# Substitutions in a minibinder against Wag31

Our target was the cell wall synthesis protein Wag31 from Nocardia.

Target sequence: MFGVMTEDVRDTRFARTPAGHRGYDATEVDAFCERISAAFAGRAMLSAAQIRDHEFASAALGHSGYDRDQVDDYLDRACVKLEYARRGDAPHPGPEPLSPRDVQRLRFSAPPAGRDGYAATEVDTFLDVVATTLAHAGPTGLSSQDAKAIDFGPARPGLAAYYADEVDAFLDVVVRTLTEQEQAHTVS

Starting binder: SPTEAGLAYIFRLAATGDPLTPEEIATYLALQRLRVPARGGKSTYDRFMERRRARYDGTDPRRR

Folding the sequences together gives this model.
């Protein structure tokens, strides 16, 4: 099983920058690396594209951050490994195909302060539709084109919201999953 | 709008915890196809892909 890297993940993987230099916020990087490990283990929905697109905050004034080059290099290698695993060429265990159970167990974080969120009710409705589609519980379901056309409403004050970055990664996984299934049906 | 009212109804049905019926799913999908996206006429996926394209073009926000 990939993801057995507890000692390596904890606090020695990246060099720290001196205070006042532009390093990535260490807490955010650590949390994101845990998400990457979970994605390899099939416990989280995170695509290579989302890894490449993730924006880290700079370390707070008075705190050392992680060296940006070392973090970026780690993420680039993780993208390659994740893409390799998804092609089915790798001998190591990759993530299983997205299943209805995976969708039903998926949990999204609330958006961090200053970060975008989507209305939780709208995302939850989409999850229900995705799970039903993957279970083949009807003659019609969500197509890859339908998934590409979905729009989630913004977070509303006082109502539950999900972190947009996490939902975006899930949507990309859904689009890819559906596209691959559709292409498999057209191959003769 | 009628499209937004219809979607709000579907969202409330889903919130009850009961699975949506095939007819409700078809309705949801039809309404989503008619929905006017809130920002710039772009879907959630389209906005995500624009951010990914910007990354590919060397405008990586992690490197700002």
């Amino acid at each position: 099983m990939f993801g057995v890297m507890t000692e390596d993940v904890r606090d020695t993987r990246f060099a720290r920058t001196p205070a006042g230099h532009r390093g990535y916020d260490a807490t955010e990087v650590d949390a994101f690396c845990e998400r990457i490990s979970a994605a390899f283990a099939g416990r989280a929905m995170l695509s290579a594209a989302q890894i490449r697109d993730h924006e880290f905050a700079s370390a707070a004034l008075g705190h050392s951050g992680y060296d940006r080059d070392q973090v970026d290099d780690y993420l680039d290698r993780a993208c390659v490994k994740l893409e390799y695993a998804r092609r089915g060429d790798a001998p190591h265990p990759g993530p299983e195909p997205l299943s209805p159970r995976d969708v039903q167990r998926l949990r999204f974080s609330a958006p961090p302060a200053g970060r975008d969120g989507y209305a939780a009710t709208e995302v939850d409705t989409f999850l229900d539709v995705v799970a039903t589609t993957l279970a083949h519980a009807g003659p019609t379901g969500l197509s890859s084109q339908d998934a590409k056309a979905i729009d989630f409403g913004p977070a509303r004050p006082g109502l539950a919201a999900y972190y947009a970055d996490e939902v975006d990664a899930f949507l990309d996984v859904v689009v890819r999953t559906l596209t691959e299934q559709e292409q498999a049906h057209t191959v003769s | 709008s009628p499209t937004e009212a219809g979607l709000a109804y579907i969202f409330r049905l889903a919130a009850t915890g009961d699975p949506l019926t095939p007819e409700e799913i078809a309705t949801y999908l039809a309404l989503q196809r008619l929905r006017v996206p809130a920002r710039g006429g772009k879907s959630t996926y389209d906005r995500f892909m624009e951010r990914r394209r910007a990354r590919y073009d060397g405008t990586d926000p992690r490197r700002r």

Every structure and binding effect here was computed, and none was measured.

## L29H+R35E+R52L

We began with Leu29 and Arg35 in the binder's second helix and Arg52 in its third. Leu29 rested on the target's Leu142 and Asp146. Arg35 paired with Glu122 and hydrogen-bonded to the Asp151 backbone, while Arg52 paired with Asp172, close to the like-charged Arg176.

Compared with the start, predicted binding was far worse, and no reliable pose emerged. Losing arginines that faced acidic partners may have hurt, though the substitutions could not be separated.

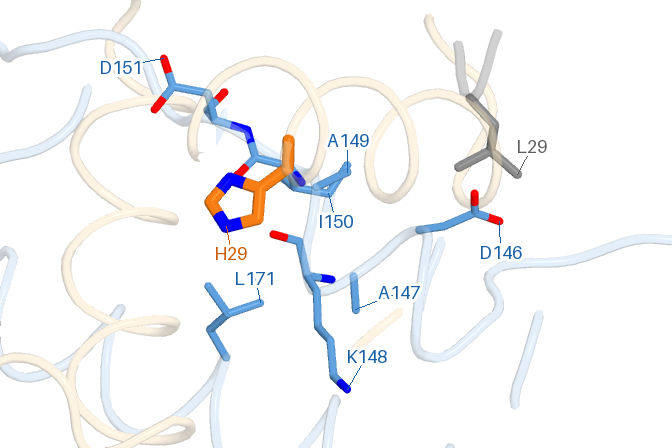
L29H, overlaid on the earlier pose near target Asp146 and Ile150, with the old side chain gray, the new one orange and target residues blue. Dashes in these pictures mark polar contacts in a single prediction; the description keeps to bonds found in a majority of the models.

## S43Y+T44I+R62H

The binder's loop residue Ser43 bonded to the target's Lys148 backbone and touched Ala149. Thr44, opening helix 3, nestled against Tyr118, Phe152 and Leu171 and hydrogen-bonded along Ile150 to Phe152. In the tail, Arg62 paired with Asp72 and lay against Tyr24 and His54 to Phe56.

In silico, affinity fell far below the starting design's, with no dependable placement. Isoleucine lacks threonine's hydroxyl and tyrosine is much bulkier than serine, so either might have disrupted this close fit.

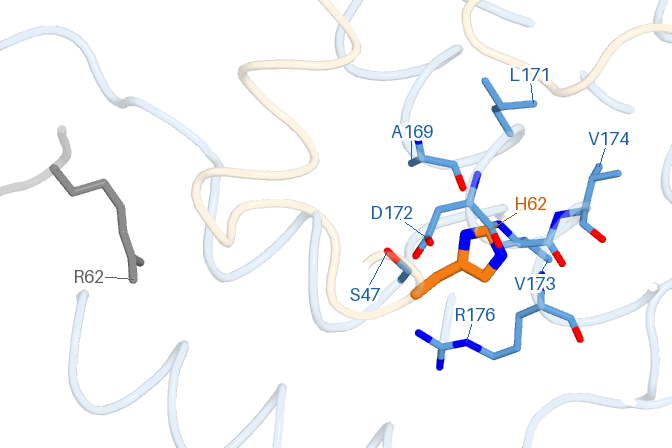
R62H, overlaid on the earlier pose, with target Leu171, Asp172 and Arg176.

## R35N+Y45W+P61A

Here the binder's Arg35, partner of target Glu122, changed along with helix 3's Tyr45, which lay on Lys148, Leu171 and Val175. Pro61, in the tail, touched Glu55.

The result was predicted to be a far poorer binder than the start, and its position was uncertain. Asparagine cannot form a salt bridge, and tryptophan may have been too large.

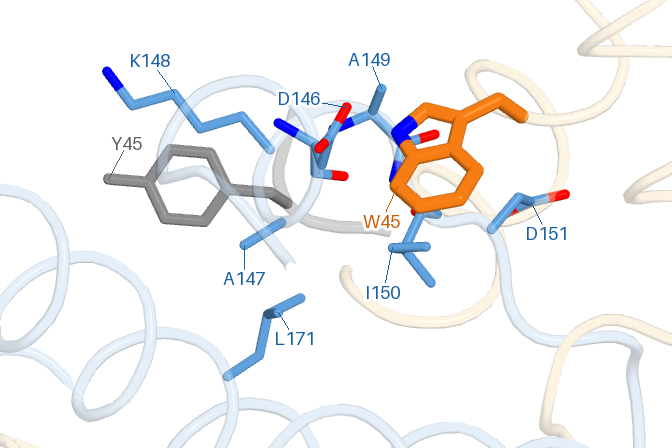
Y45W, overlaid on the earlier pose, with target Lys148 and Leu171.

## L34E

The binder's Leu34 sat in helix 2 without any lasting target contact.

Predicted binding improved, and we carried this forward as the best design so far. Glu34 made no lasting contact either, and binder Arg62 lost its packing on target Phe56. Glutamate may suit an exposed position, but the contacts did not explain the gain.

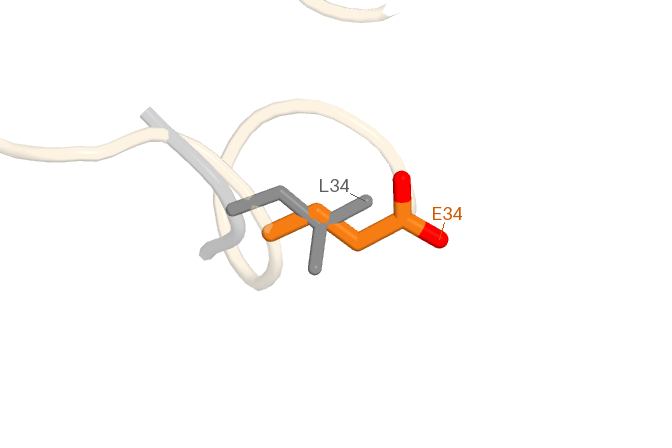
L34E, with no target residue near enough to draw.

## F11A+Q32F+P61R

Phe11, in the binder's first helix, covered the target's Glu122 and Thr125. Gln32, in helix 2, touched Ile150 and bonded to the Asp151 backbone. Pro61 only grazed Arg52, Asp53 and Glu55 of the target.

Computed affinity dropped steeply from the best design so far, and no trustworthy pose remained. Removing a packing ring and a hydrogen-bonding amide could both have contributed.

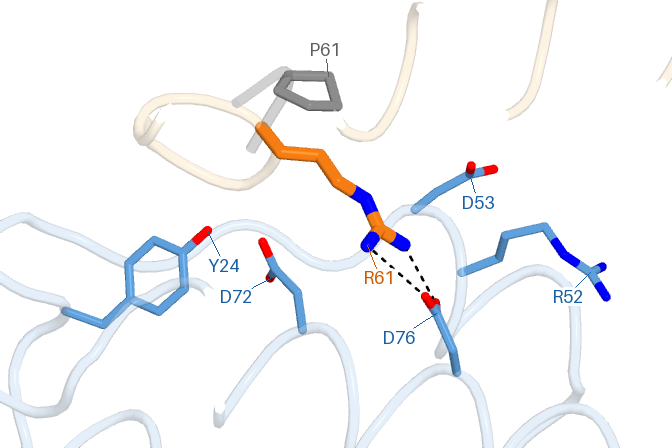
P61R, with target Tyr24, Arg52 and Asp53.

## A14N+Q32R+Y45W

The binder's Ala14, in helix 1, touched target Thr125. Gln32 met Ile150 and the Asp151 backbone, and Tyr45 lay against Lys148 and Val175.

Against the best design so far, this was predicted to bind far more poorly, without a convincing pose. Q32R and Y45W both added bulk at packed positions, so crowding was one possible cause.

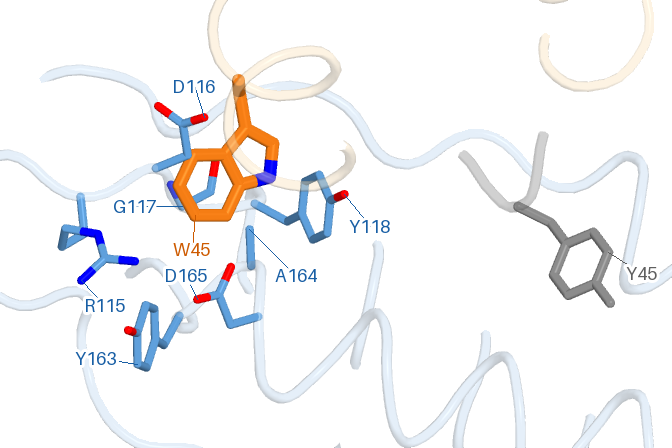
Y45W, overlaid on the earlier pose, with target Tyr118 and Tyr163.

## Y28W+R52Q+R62I

Tyr28, in the binder's second helix, packed against target Thr125, Val129 and Ile150. Binder Arg52 paired with Asp172. Arg62 paired with Asp72 and Asp76, touched Leu75 and made a backbone hydrogen bond to Tyr24.

Predicted binding was far worse than for the best design so far. Trp28 additionally reached Phe126, while Gln52 and Ile62 held nothing steadily. The pose shifted, breaking the binder's Arg35 bridge to Glu122 and the Gln32 and Ala38 bonds to Asp151. Perhaps the larger ring displaced the helix.

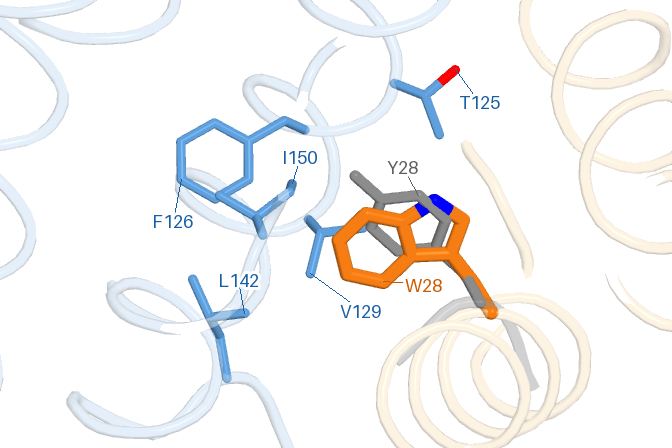
Y28W, with the old binder overlaid on the new pose, beside target Thr125, Phe126 and Val129.

## F11K+R33I+R64S

Next came the binder's Phe11, lying over target Glu122 and Thr125; Arg33 in helix 2, paired with Asp146; and the terminal Arg64, paired with Glu55.

In silico, affinity declined sharply relative to the best design so far, and placement was unreliable. Lost aromatic packing or lost charge pairing could have accounted for it.

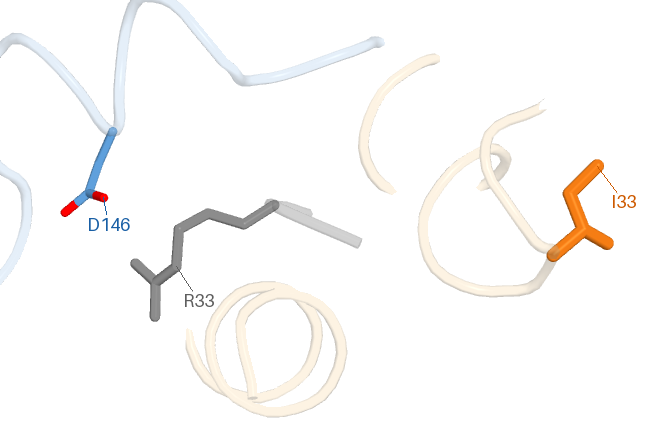
R33I, overlaid on the earlier pose, with target Asp146.

## A14L+L29F+R64Q

On the binder, Ala14 met target Thr125, Leu29 met Leu142 and Asp146, and Arg64 bridged to Glu55.

The prediction was for a far poorer binder than the best design so far. Yet Leu14 added contact with Asp128, Phe29 added Val129 and Ile150, and binder Arg39 gained a bridge to Asp151. Gln64 let go of the target. The contacts did not readily explain so large a loss; touching more need not mean fitting better.

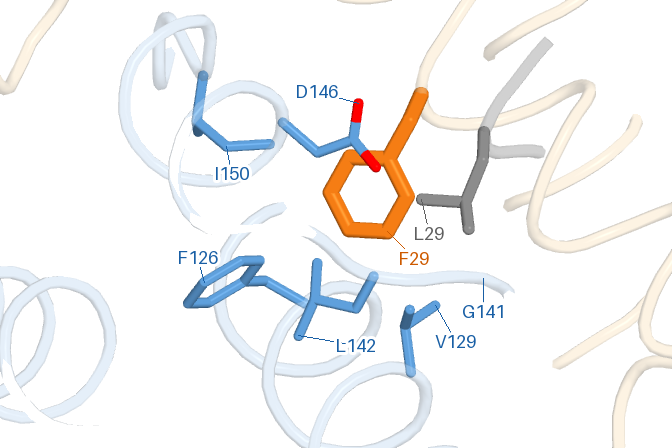
L29F, with target Val129, Leu142, Asp146 and Ile150.

## R33Y

This variant changed only the binder's Arg33, the partner of target Asp146.

Predicted binding was far worse than for the best design so far, with no credible pose. This time the loss belonged to one substitution. Tyrosine, like the earlier isoleucine, is uncharged, suggesting that Asp146 needed a positive partner.

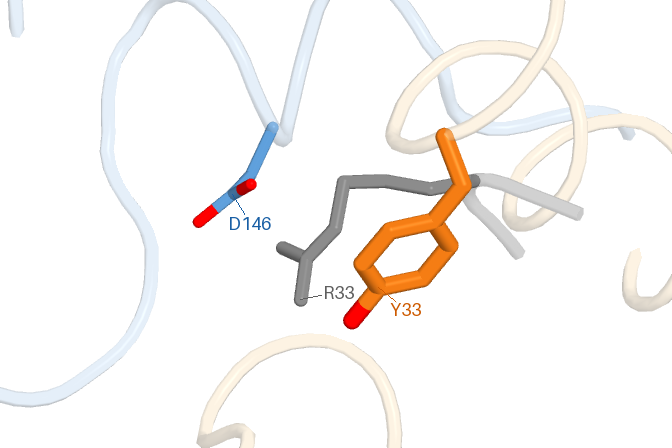
R33Y, overlaid on the earlier pose, with target Asp146.

## F48H

Phe48, in the binder's third helix, lay across target Asp168 and Asp172.

Computed affinity was on par with the best design so far, which we kept. His48 covered the same residues, suggesting that another flat ring could serve. Elsewhere, binder Tyr56 met target Asp69, and binder Arg63 approached the like-charged target Arg68.

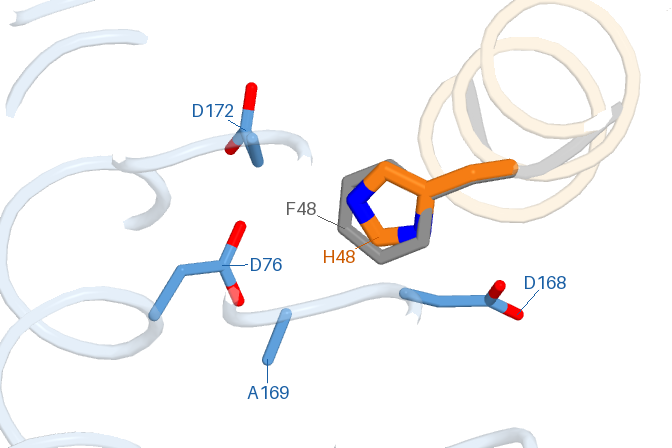
F48H, with the old binder overlaid on the new pose, beside target Asp168 and Asp172.

## R33Y+R47A+R52Q

The binder's Arg33, Arg47 and Arg52 formed salt bridges to target Asp146, Asp151 and Asp172, respectively, with Arg47 reaching from helix 3.

This variant was expected to bind far more poorly than the best design so far and had no dependable pose. R33Y alone had done as much, so we learned little about the other arginines.

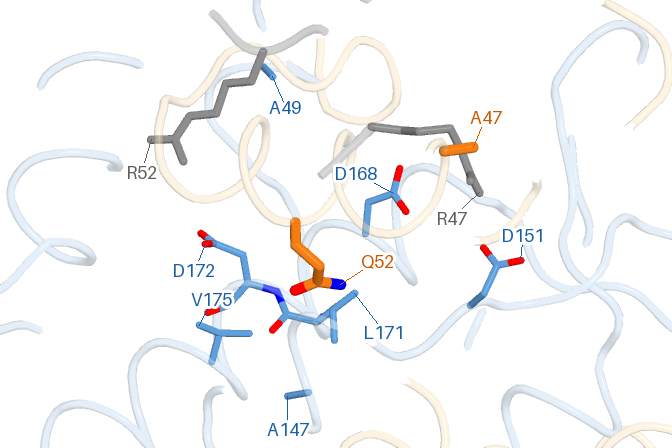
R52Q and R47A, overlaid on the earlier pose, with target Asp151 and Asp172.

## S43T+M49F+P61D

Binder Ser43 bonded to the target's Lys148 backbone and touched Ala149. Met49, in helix 3, merely brushed Asp172, and Pro61 brushed the stretch around Asp53.

Predicted binding was about equal, so the best design so far stood. Thr43 preserved serine's contacts, probably through its hydroxyl, although binder Thr44 lost its backbone bond to Ile150. Phe49 and Asp61 made no persistent contact.

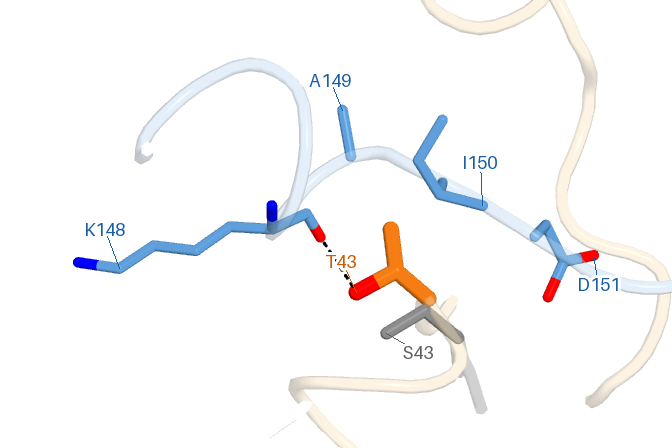
S43T, with target Lys148 and Ala149.

## A14K+P37L+R51G

The binder's Ala14 touched target Thr125, Pro37 in helix 2 skimmed Asp151, and Arg51 in helix 3 paired with Asp168.

In silico, affinity improved over the best design so far, and all three substitutions went forward. Lys14 packed along Asp124, Thr125 and Asp128, while Leu37 and Gly51 stayed clear of the target. Binder Arg39 gained a bridge to Asp151 as Ala38 lost its bond there. Replacing proline may have steadied the helix, but no substitution could be credited alone.

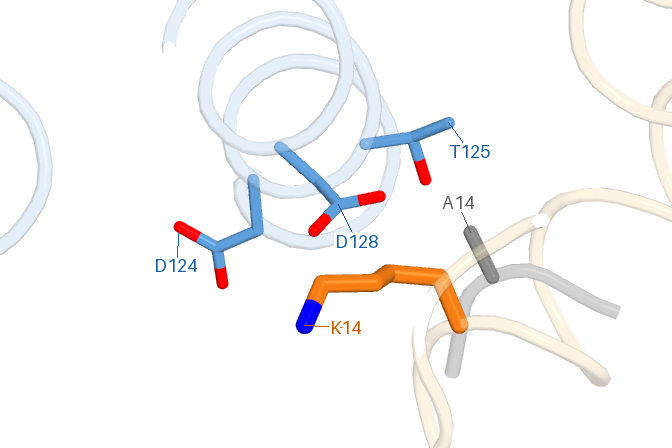
A14K, with target Asp124, Thr125 and Asp128.

## K14A+Y56E+R62I

Binder Lys14 lay along target Asp124, Thr125 and Asp128. Tyr56, in helix 3, had no steady partner, and Arg62 paired with Asp72.

This was predicted to be a better binder, and it replaced the best design so far. The restored Ala14 touched only Thr125, and neither Glu56 nor Ile62 engaged the target. The contacts left the gain unexplained, but Lys14 and the Arg62 bridge both appeared dispensable.

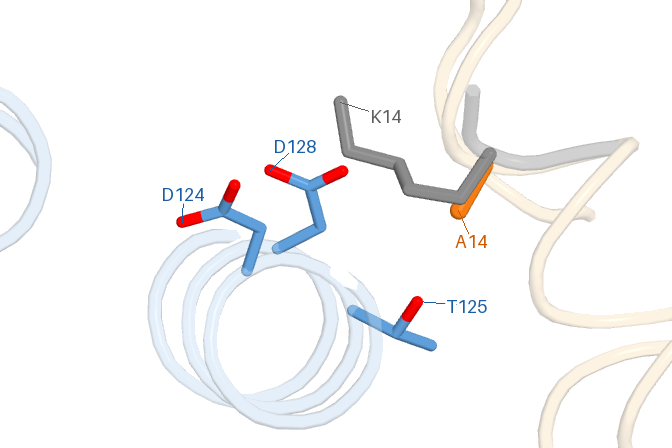
K14A, with target Asp124, Thr125 and Asp128.

## F48R

The binder's Phe48 still spanned target Asp168 and Asp172.

Predicted binding was worse than for the best design so far, even though Arg48 kept those contacts and formed a salt bridge to Asp172. Since histidine had been tolerated, a compact ring seemed to suit this spot better than a long, flexible, charged chain.

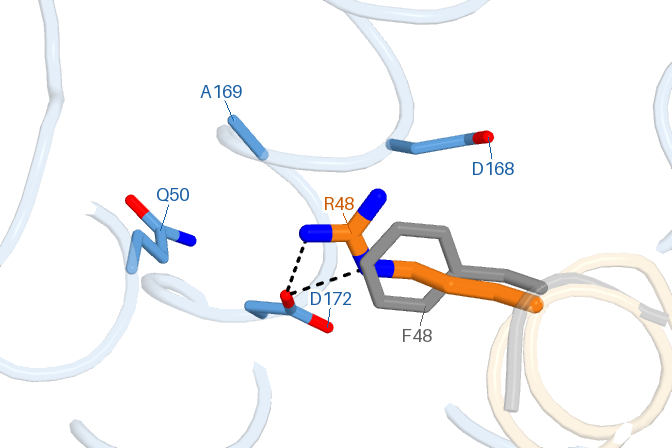
F48R, with the old binder overlaid on the new pose, beside target Asp168 and Asp172.

## The design and its target

The overall best carried L34E+P37L+R51G+Y56E+R62I. It was predicted to bind far better than the start, with a confidently modelled interface.

Final binder: SPTEAGLAYIFRLAATGDPLTPEEIATYLALQRERVLARGGKSTYDRFMEGRRAREDGTDPIRR

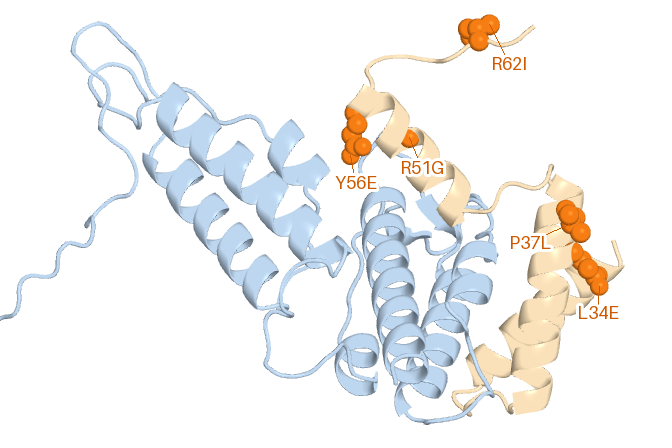
The final complex, with the target pale blue, the binder pale orange and side chains that differ from the start as orange spheres.

So what did this target want? None of the retained substitutions made a steady target contact, and the tail's original contacts were gone. The predictions favored preserving the central interface, where binder Phe11, Ala14, Ile25, Tyr28 and Leu29 packed on the surface around target Thr125, Val129 and Leu142.

They favored hydrogen-bonding side chains along the target's Lys148 to Phe152 loop: Gln32, serine or threonine at 43, and Thr44. In helix 3, they favored keeping Tyr45 and a ring at 48. They also favored arginines facing acids, most clearly binder Arg33 opposite Asp146, with Arg35 at Glu122, Arg39 and Arg47 at Asp151, and Arg52 at Asp172.

The clearest things to avoid were losing Arg33 and putting arginine at 48. Larger rings at 28, 29 and 45 also accompanied predicted losses, though only ever alongside other substitutions.